The target is an AAA ATPase AAA+ lid domain-containing protein from Candidatus Woesearchaeota archaeon, possibly just one domain of it.

Target sequence: MSLEKNVDIDRLLDKMDLFSGAEIKAVCTEAGYFAIRANRFRIKHDDFAKAIEKVRRDEKLEGRDYMHMFG

Starting minibinder: SKSPEEEALEKLKEFSEKKVKKLERILKKAGPEEKMILVYFFFENYFDDKEEAIIVFSNMSTDTKKELYEEFKNSNEESLREMASVFEEALKRQ

Predicted complex (target, then binder):
Amino acid sequence: MSLEKNVDIDRLLDKMDLFSGAEIKAVCTEAGYFAIRANRFRIKHDDFAKAIEKVRRDEKLEGRDYMHMFG
Amino acid sequence: SKSPEEEALEKLKEFSEKKVKKLERILKKAGPEEKMILVYFFFENYFDDKEEAIIVFSNMSTDTKKELYEEFKNSNEESLREMASVFEEALKRQ
Repeated sequence: MSLEKNVDIDRLLDKMDLFSGAEIKAVCTEAGYFAIRANRFRIKHDDFAKAIEKVRRDEKLEGRDYMHMFG
Repeated sequence: SKSPEEEALEKLKEFSEKKVKKLERILKKAGPEEKMILVYFFFENYFDDKEEAIIVFSNMSTDTKKELYEEFKNSNEESLREMASVFEEALKRQ
């Protein structure tokens, strides 16, 4: 595995390690969606990277709303 | 004391072990379909060959390897069923 791929996979794993099962499902769904939109049937690194960032943004917004509701 | 080359090799090995642990934690949280999507994604994008995949998965827990074996072996997709051999071999190496 090349050094560049090692760095890419680490960034991806670090972010996904923080996710719940539901968030992992959302990431897989969104990554597939990005691949389809690009007229591809294989999911590439960028598809997953974009999906992860989208799910992170959605969690951040939910977390803020949740924290306001309880505190 | 260790040479610079030996120190670099140890850091690379430790980094790989951390990667395997993270991947296993992620896979344990994933549902069956997501397990297959994630494993296939990593195989297609990051592993250089089948041997590298076997090494990575051999360092996972027995329960994780058995679960992955069953999921891939029972898949409706031939390419995923063929990948079950990775987990079968990883189980042999534990």

All structures and binding outcomes here are computed predictions, not laboratory measurements.

## Variant 1

Problem: What happens when the starting binder takes I to Y at position 26, K to A at 29, E to L at 34 and Y to F at 46?

Solution: The set is expected to hurt greatly, so the starting sequence remains the working design. No reliable binding arrangement emerges. Originally, binder I26 touches target L13, M16, D17 and I24, while binder E34 lies against target K25 and C28. Binder K29 hydrogen-bonds to the backbone of target D17 and F19, and binder Y46 to target H45. Alanine and phenylalanine lack those bonding groups, but no single substitution can be blamed.

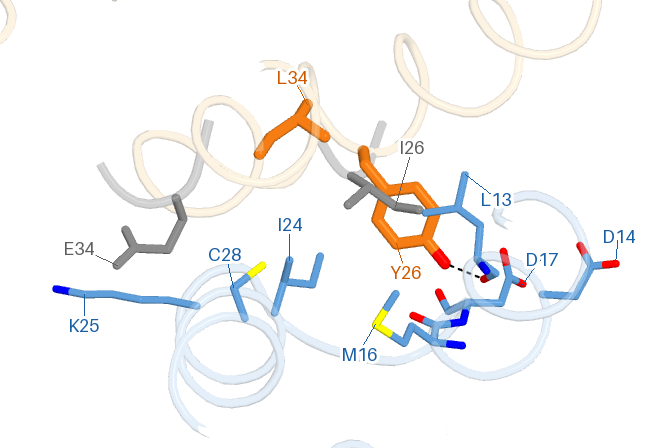
I to Y at position 26 and E to L at 34 near target M16, I24 and C28, with old side chains gray, new ones orange and target residues blue. These views use one predicted model apiece and draw its polar contacts as dashes; some don't hold up in repeat predictions, and the text doesn't count them.

## Variant 2

Problem: How does the binder fare with K to I at position 19 and F to A at 41?

Solution: The pair is predicted to be neutral and is not kept. In the binder's first helix, position 19 gives up a hydrogen bond to target N6 but still touches I9 and L13, adding D10. In its second helix, F41 contacts target L12, I43, K44, H45 and F48, whereas alanine reaches only F48. A new salt bridge from binder K22 to target D10 may offset the loss.

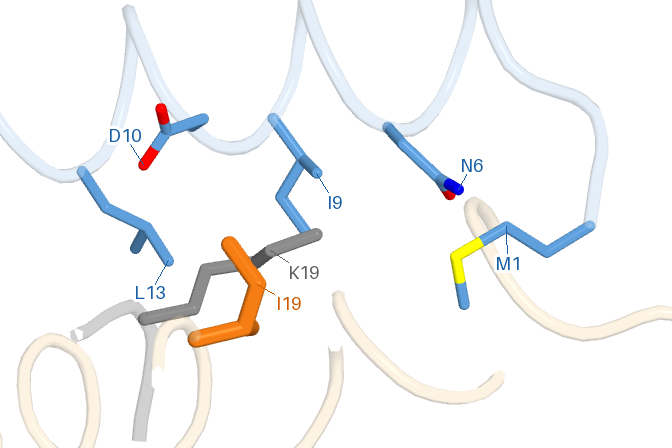
K to I at position 19, with target N6, I9, D10 and L13.

## Variant 3

Problem: What follows from F to R at position 15 and A to F at 30?

Solution: A strongly deleterious effect is predicted, and both are dropped. Binder F15 rests on target N6 and D10, but arginine makes no lasting contact. The new F30, in a binder loop, reaches target I24 and C28, while binder I26 loses I24 and binder I37 and I38's starting counterpart, L38, lose C28. The added ring may crowd its neighbors off the target.

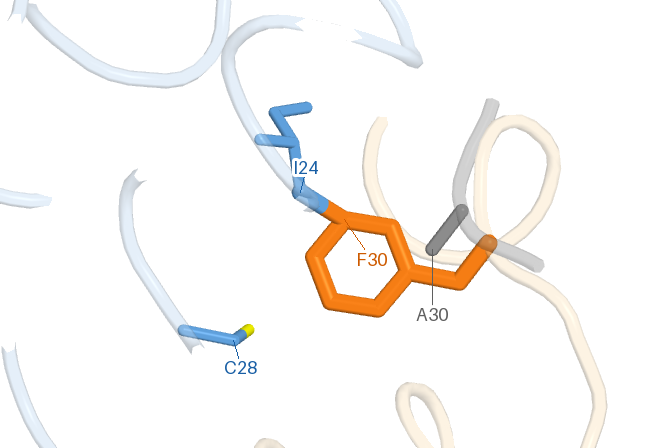
A to F at position 30, with target I24 and C28.

## Variant 4

Problem: What is the effect of K to I at position 19 with I to M at 37?

Solution: Little change in binding is expected, so the working design stands. Binder I19 again touches target I9, D10 and L13. In the second helix, the longer, flexible M37 keeps isoleucine's contact with target C28 and extends to I43 and F48. Wider nonpolar contact brings no evident gain here.

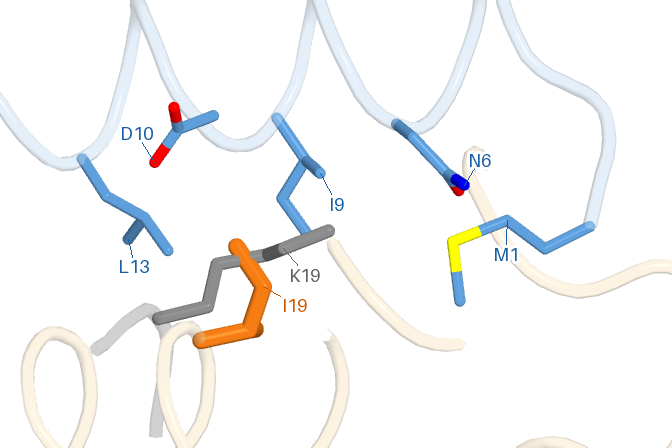
K to I at position 19, beside target I9, D10 and L13.

## Variant 5

Problem: How do I to V at position 26 and E to P at 78 affect the design?

Solution: They are predicted to be neutral and are left behind. The shorter binder V26 still meets target M16, D17 and I24 but misses L13, as binder K19 now does too. This site seems to accept a smaller branched side chain. Binder position 78, in the fifth helix, has no stable target contact either way.

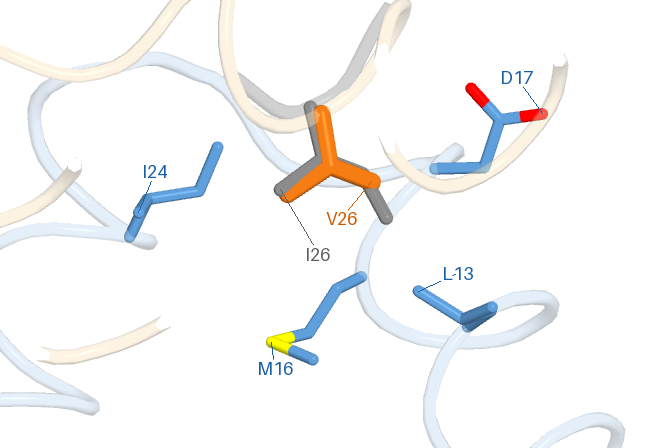
I to V at position 26, with target L13, M16, D17 and I24.

## Variant 6

Problem: What comes of K to R at position 29 and E to R at 34?

Solution: This pair is expected to hurt severely and is discarded. The model cannot place the binder with confidence. Binder E34 originally lies against target K25, so arginine there could bring positive charges together. At binder position 29, arginine keeps the charge but may fit the target backbone less well. Variant 1 also alters both positions, suggesting that at least one is sensitive.

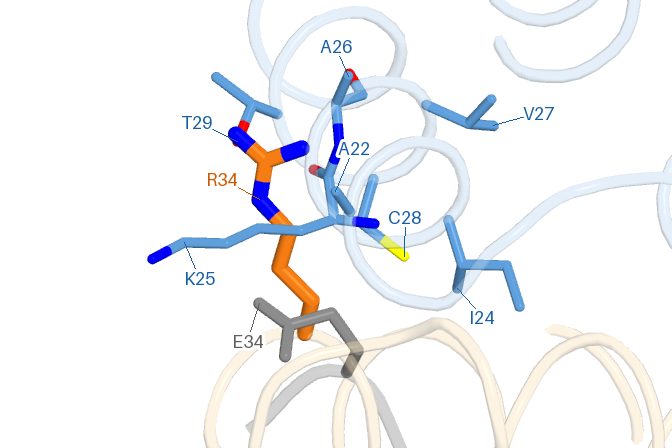
E to R at position 34, laid onto the earlier design's pose, with target I24, K25 and C28.

## Variant 7

Problem: What if the second helix takes I to V at position 37, F to N at 41, F to Y at 42 and N to F at 45?

Solution: The combination is predicted to be deleterious and is not adopted. Binder V37 keeps target C28, while binder Y42 keeps target I9 but loses L13. Ring and amide trade places: binder N41 takes over N45's hydrogen bond to the backbone of target I43, and binder F45 covers target I43, K44 and H45. Similar contacts made from different positions may not be equivalent.

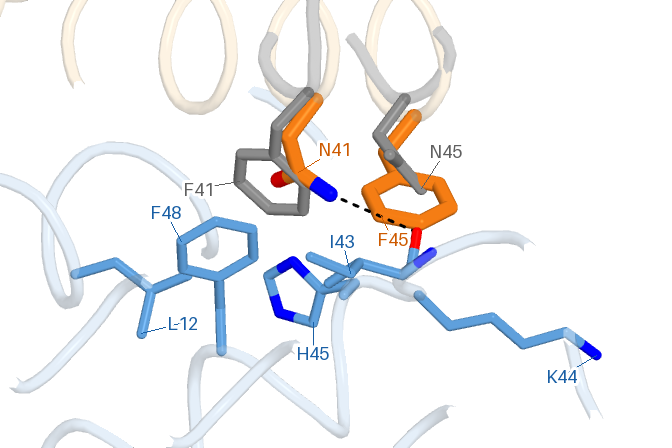
F to N at position 41 and N to F at 45, with target I43, K44, H45 and F48.

## Variant 8

Problem: What results from F to S at position 15, R to N at 25, Y to L at 46 and D to N at 48?

Solution: A large loss in binding is predicted, and none is kept. Binder S15 loses steady contact with the target, and N25 cannot replace R25's salt bridge to target D17. In the loop after the binder's second helix, L46 retains target I9 but loses H45. Nearby, N48 only grazes target K5, whereas D48 hydrogen-bonds to the backbone of target M1. These losses may add up.

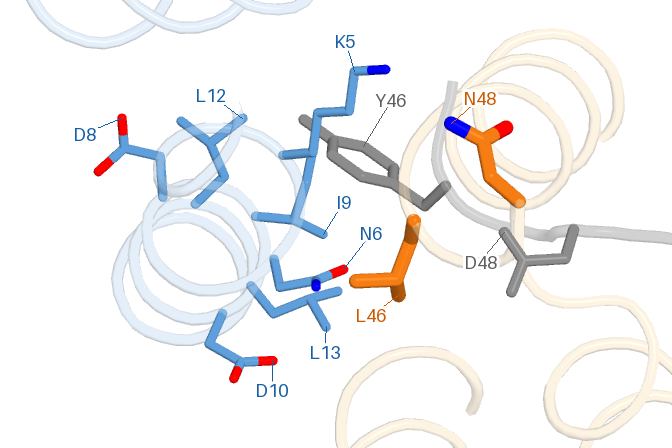
Y to L at position 46 and D to N at 48, with target K5 and I9.

## Variant 9

Problem: How does K to I at position 19 fare alongside K to R at 50, V to A at 56 and E to L at 71?

Solution: The set is expected neither to help nor to hurt, leaving the working design unchanged. Binder positions 50, 56 and 71, in the third and fourth helices, make no steady target contact before or after. Binder I19 touches target D10 and L13, and the bridge from binder K22 to D10 returns, perhaps balancing the lost bond to target N6.

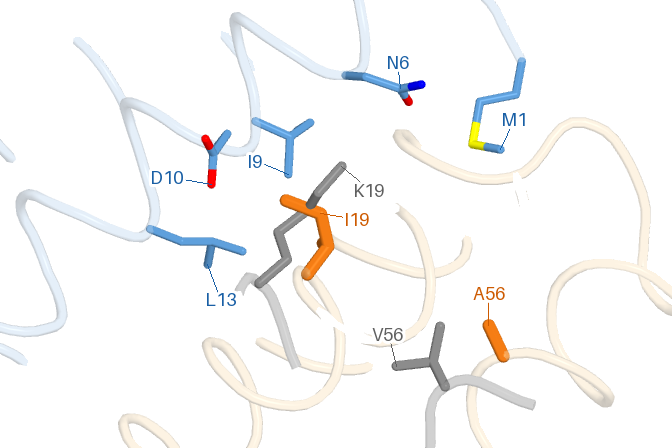
K to I at position 19 and V to A at 56, with target N6, D10 and L13.

## Variant 10

Problem: What happens with E to K at position 5, L to I at 38, F to G at 41 and D to S at 49?

Solution: The predicted effect is neutral, and the variant is set aside. Binder L38 touches target M16, C28 and F48, but isoleucine keeps only C28. Binder G41 hardly reaches target F48, and binder positions 5 and 49 stay out of contact. The contacts do not explain this tolerance, though variant 2 also suggests that the F41 ring is dispensable.

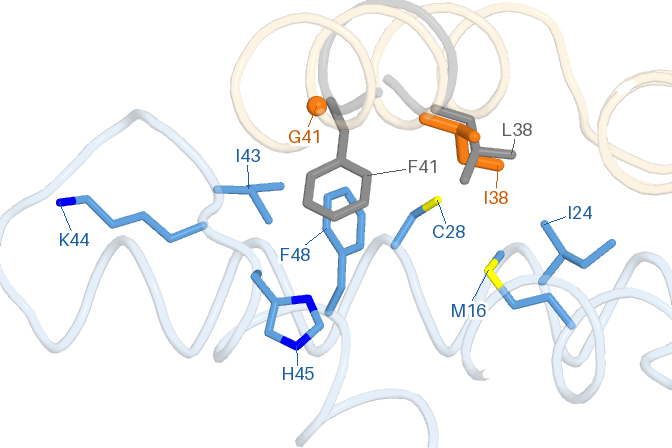
L to I at position 38 and F to G at 41, with target M16, C28 and F48.

## Variant 11

Problem: What do K to E at position 19 and Y to W at 46 do together?

Solution: They are predicted to make little difference and are not retained. Binder E19 touches target L13 but sits near the like charge of target D10, which binder K22 now bridges, possibly easing repulsion. Binder W46 keeps target I9 and exchanges H45 for M1. Tyrosine's hydrogen bond therefore appears replaceable in this setting.

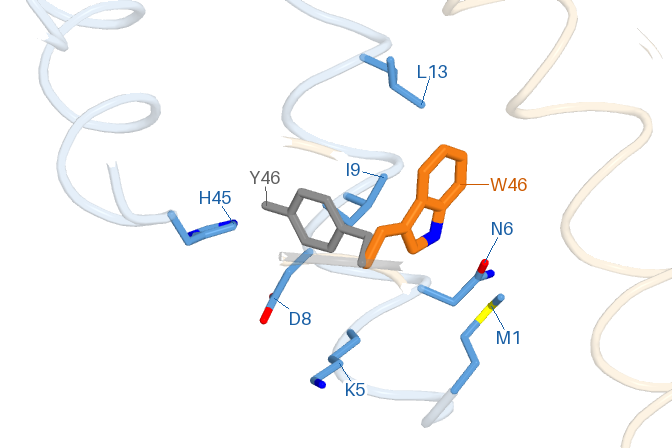
Y to W at position 46, with target M1, I9 and H45.

## Variant 12

Problem: How does the design respond to R to K at position 25 and F to N at 42?

Solution: The pair is expected to hurt, so it is dropped. Binder K25 preserves the salt bridge to target D17. Binder N42 keeps target I9 but loses L13, and binder K19, I26 and L38 also shed contacts. A polar amide plausibly suits this nonpolar patch poorly, although its effect is not isolated.

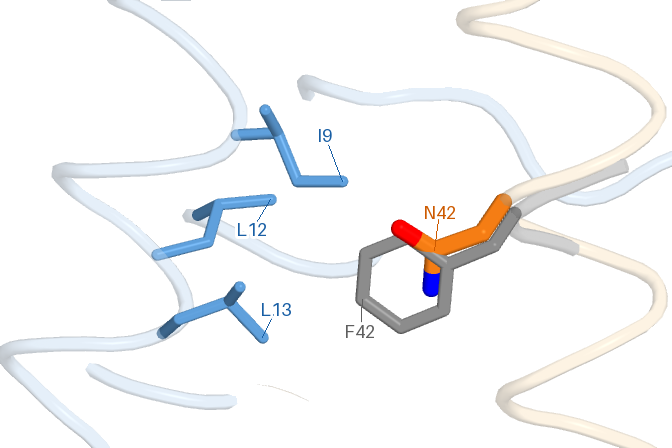
F to N at position 42, with target I9, L12 and L13.

## Variant 13

Problem: What is the outcome of L to I at position 23 with Y to W at 46?

Solution: These are predicted to be strongly deleterious, and the working design stays. Binder I23 still touches target L13, but binder W46 now reaches only target I9. Binder F41 loses target I43, and binder F42 loses I9. Because tryptophan is tolerated in variant 11, suspicion falls on I23 or the pairing. Branching close to the backbone may disturb how the helices sit.

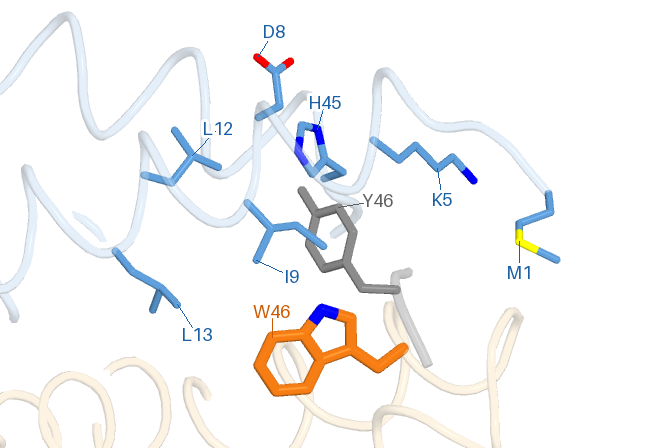
Y to W at position 46, with target I9, L13 and H45.

## Variant 14

Problem: What follows from K to Y at position 18, K to I at 19, L to I at 38 and E to L at 71?

Solution: The set is predicted to be beneficial and becomes the working design. Binder K18 has no stable target contact, whereas tyrosine lies against target D10 and hydrogen-bonds to it. Binder I19 touches target D10 and L13, and binder K22 bridges to D10. Binder I38 keeps target M16 and C28 but loses F48, while binder L71 stays out of contact. The other substitutions have each appeared in neutral variants, making Y18 a plausible contributor, though it is never tested alone.

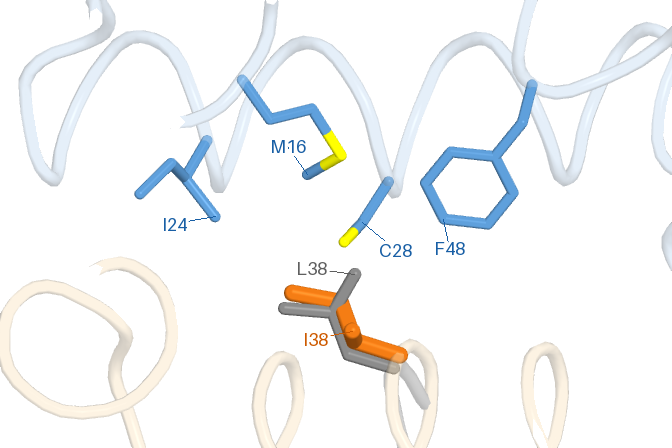
L to I at position 38, with target M16, I24, C28 and F48.

## Variant 15

Problem: How does this working design fare with F to I at position 42 and M to V at 83?

Solution: The pair is expected to help, and both are carried forward. Binder position 42 touches target I9 before and after, and binder position 83, in the fifth helix, stays off the interface. Binder Y46 gains target K5, while binder N45 loses a hydrogen bond to the backbone of target H45. Unlike the asparagine and tyrosine tried at 42, isoleucine is both compact and nonpolar, which may suit I9. The contacts do not clearly explain the gain.

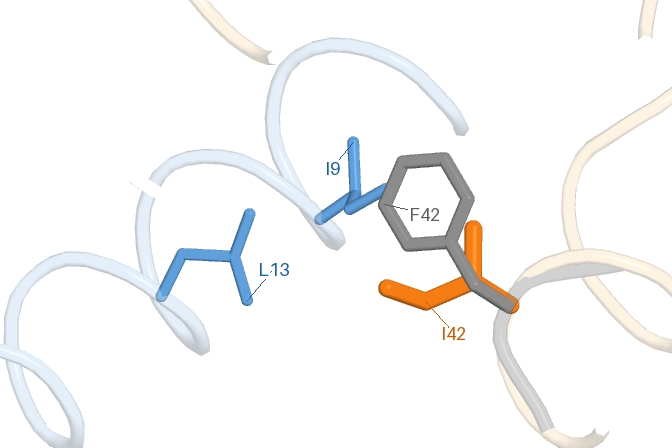
F to I at position 42, with target I9 and L13.

## Variant 16

Problem: What happens next with F to V at position 41 and N to E at 45?

Solution: A deleterious effect is predicted, and neither is kept. Of the ring's broad contacts, binder V41 retains only target I43. Binder E45 still touches target K44, but its hydrogen bond is to the backbone of target H45 rather than I43. Smaller residues at 41 are tolerated in earlier variants, while both variants replacing N45 fare worse, so losing that amide may matter more.

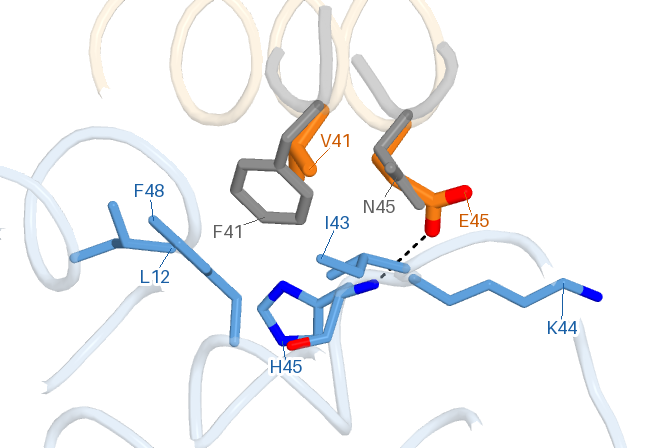
F to V at position 41 and N to E at 45, with target I43, K44 and H45.

## The final design

Variant 15 is the best design overall and is predicted to bind better than the start. It carries Y18, I19, I38, I42, L71 and V83.

Final sequence: SKSPEEEALEKLKEFSEYIVKKLERILKKAGPEEKMIIVYFIFENYFDDKEEAIIVFSNMSTDTKKELYELFKNSNEESLREVASVFEEALKRQ

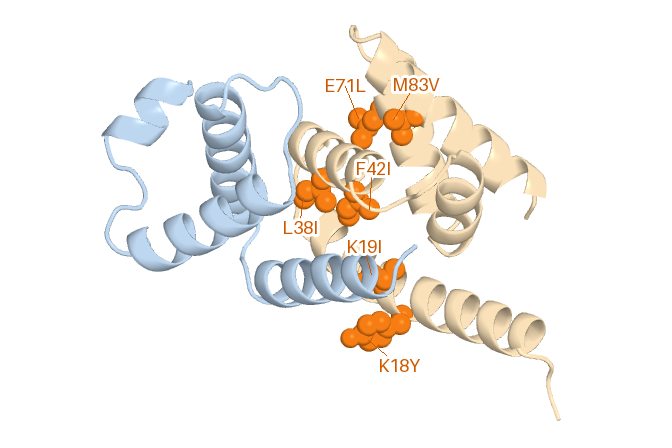
The final complex, with the target pale blue, the binder pale orange and side chains that differ from the start as orange spheres.

## What the target wants

The predictions favor nonpolar side chains against target I9, L13, M16 and C28, supplied by binder I19, L23, I26, I37, I38 and I42. Beside these, they favor partners for the target's acidic residues: binder Y18 hydrogen-bonding to D10, K22 bridging to D10 and D14, and R25 bridging to D17.

They also favor keeping binder F15 against target N6, an aromatic residue at binder position 46 near target I9, and binder E34 beside target K25. Binder K29 and N45 supply hydrogen bonds to the target backbone. Binder F41 makes broad contact, yet shrinking it can be tolerated.

The substitutions to treat cautiously are replacements of binder F15, K29, E34 or N45, a bulky ring at 30, isoleucine at 23 and a polar group at 42. Each appears only alongside other substitutions, so these cautions are inferences.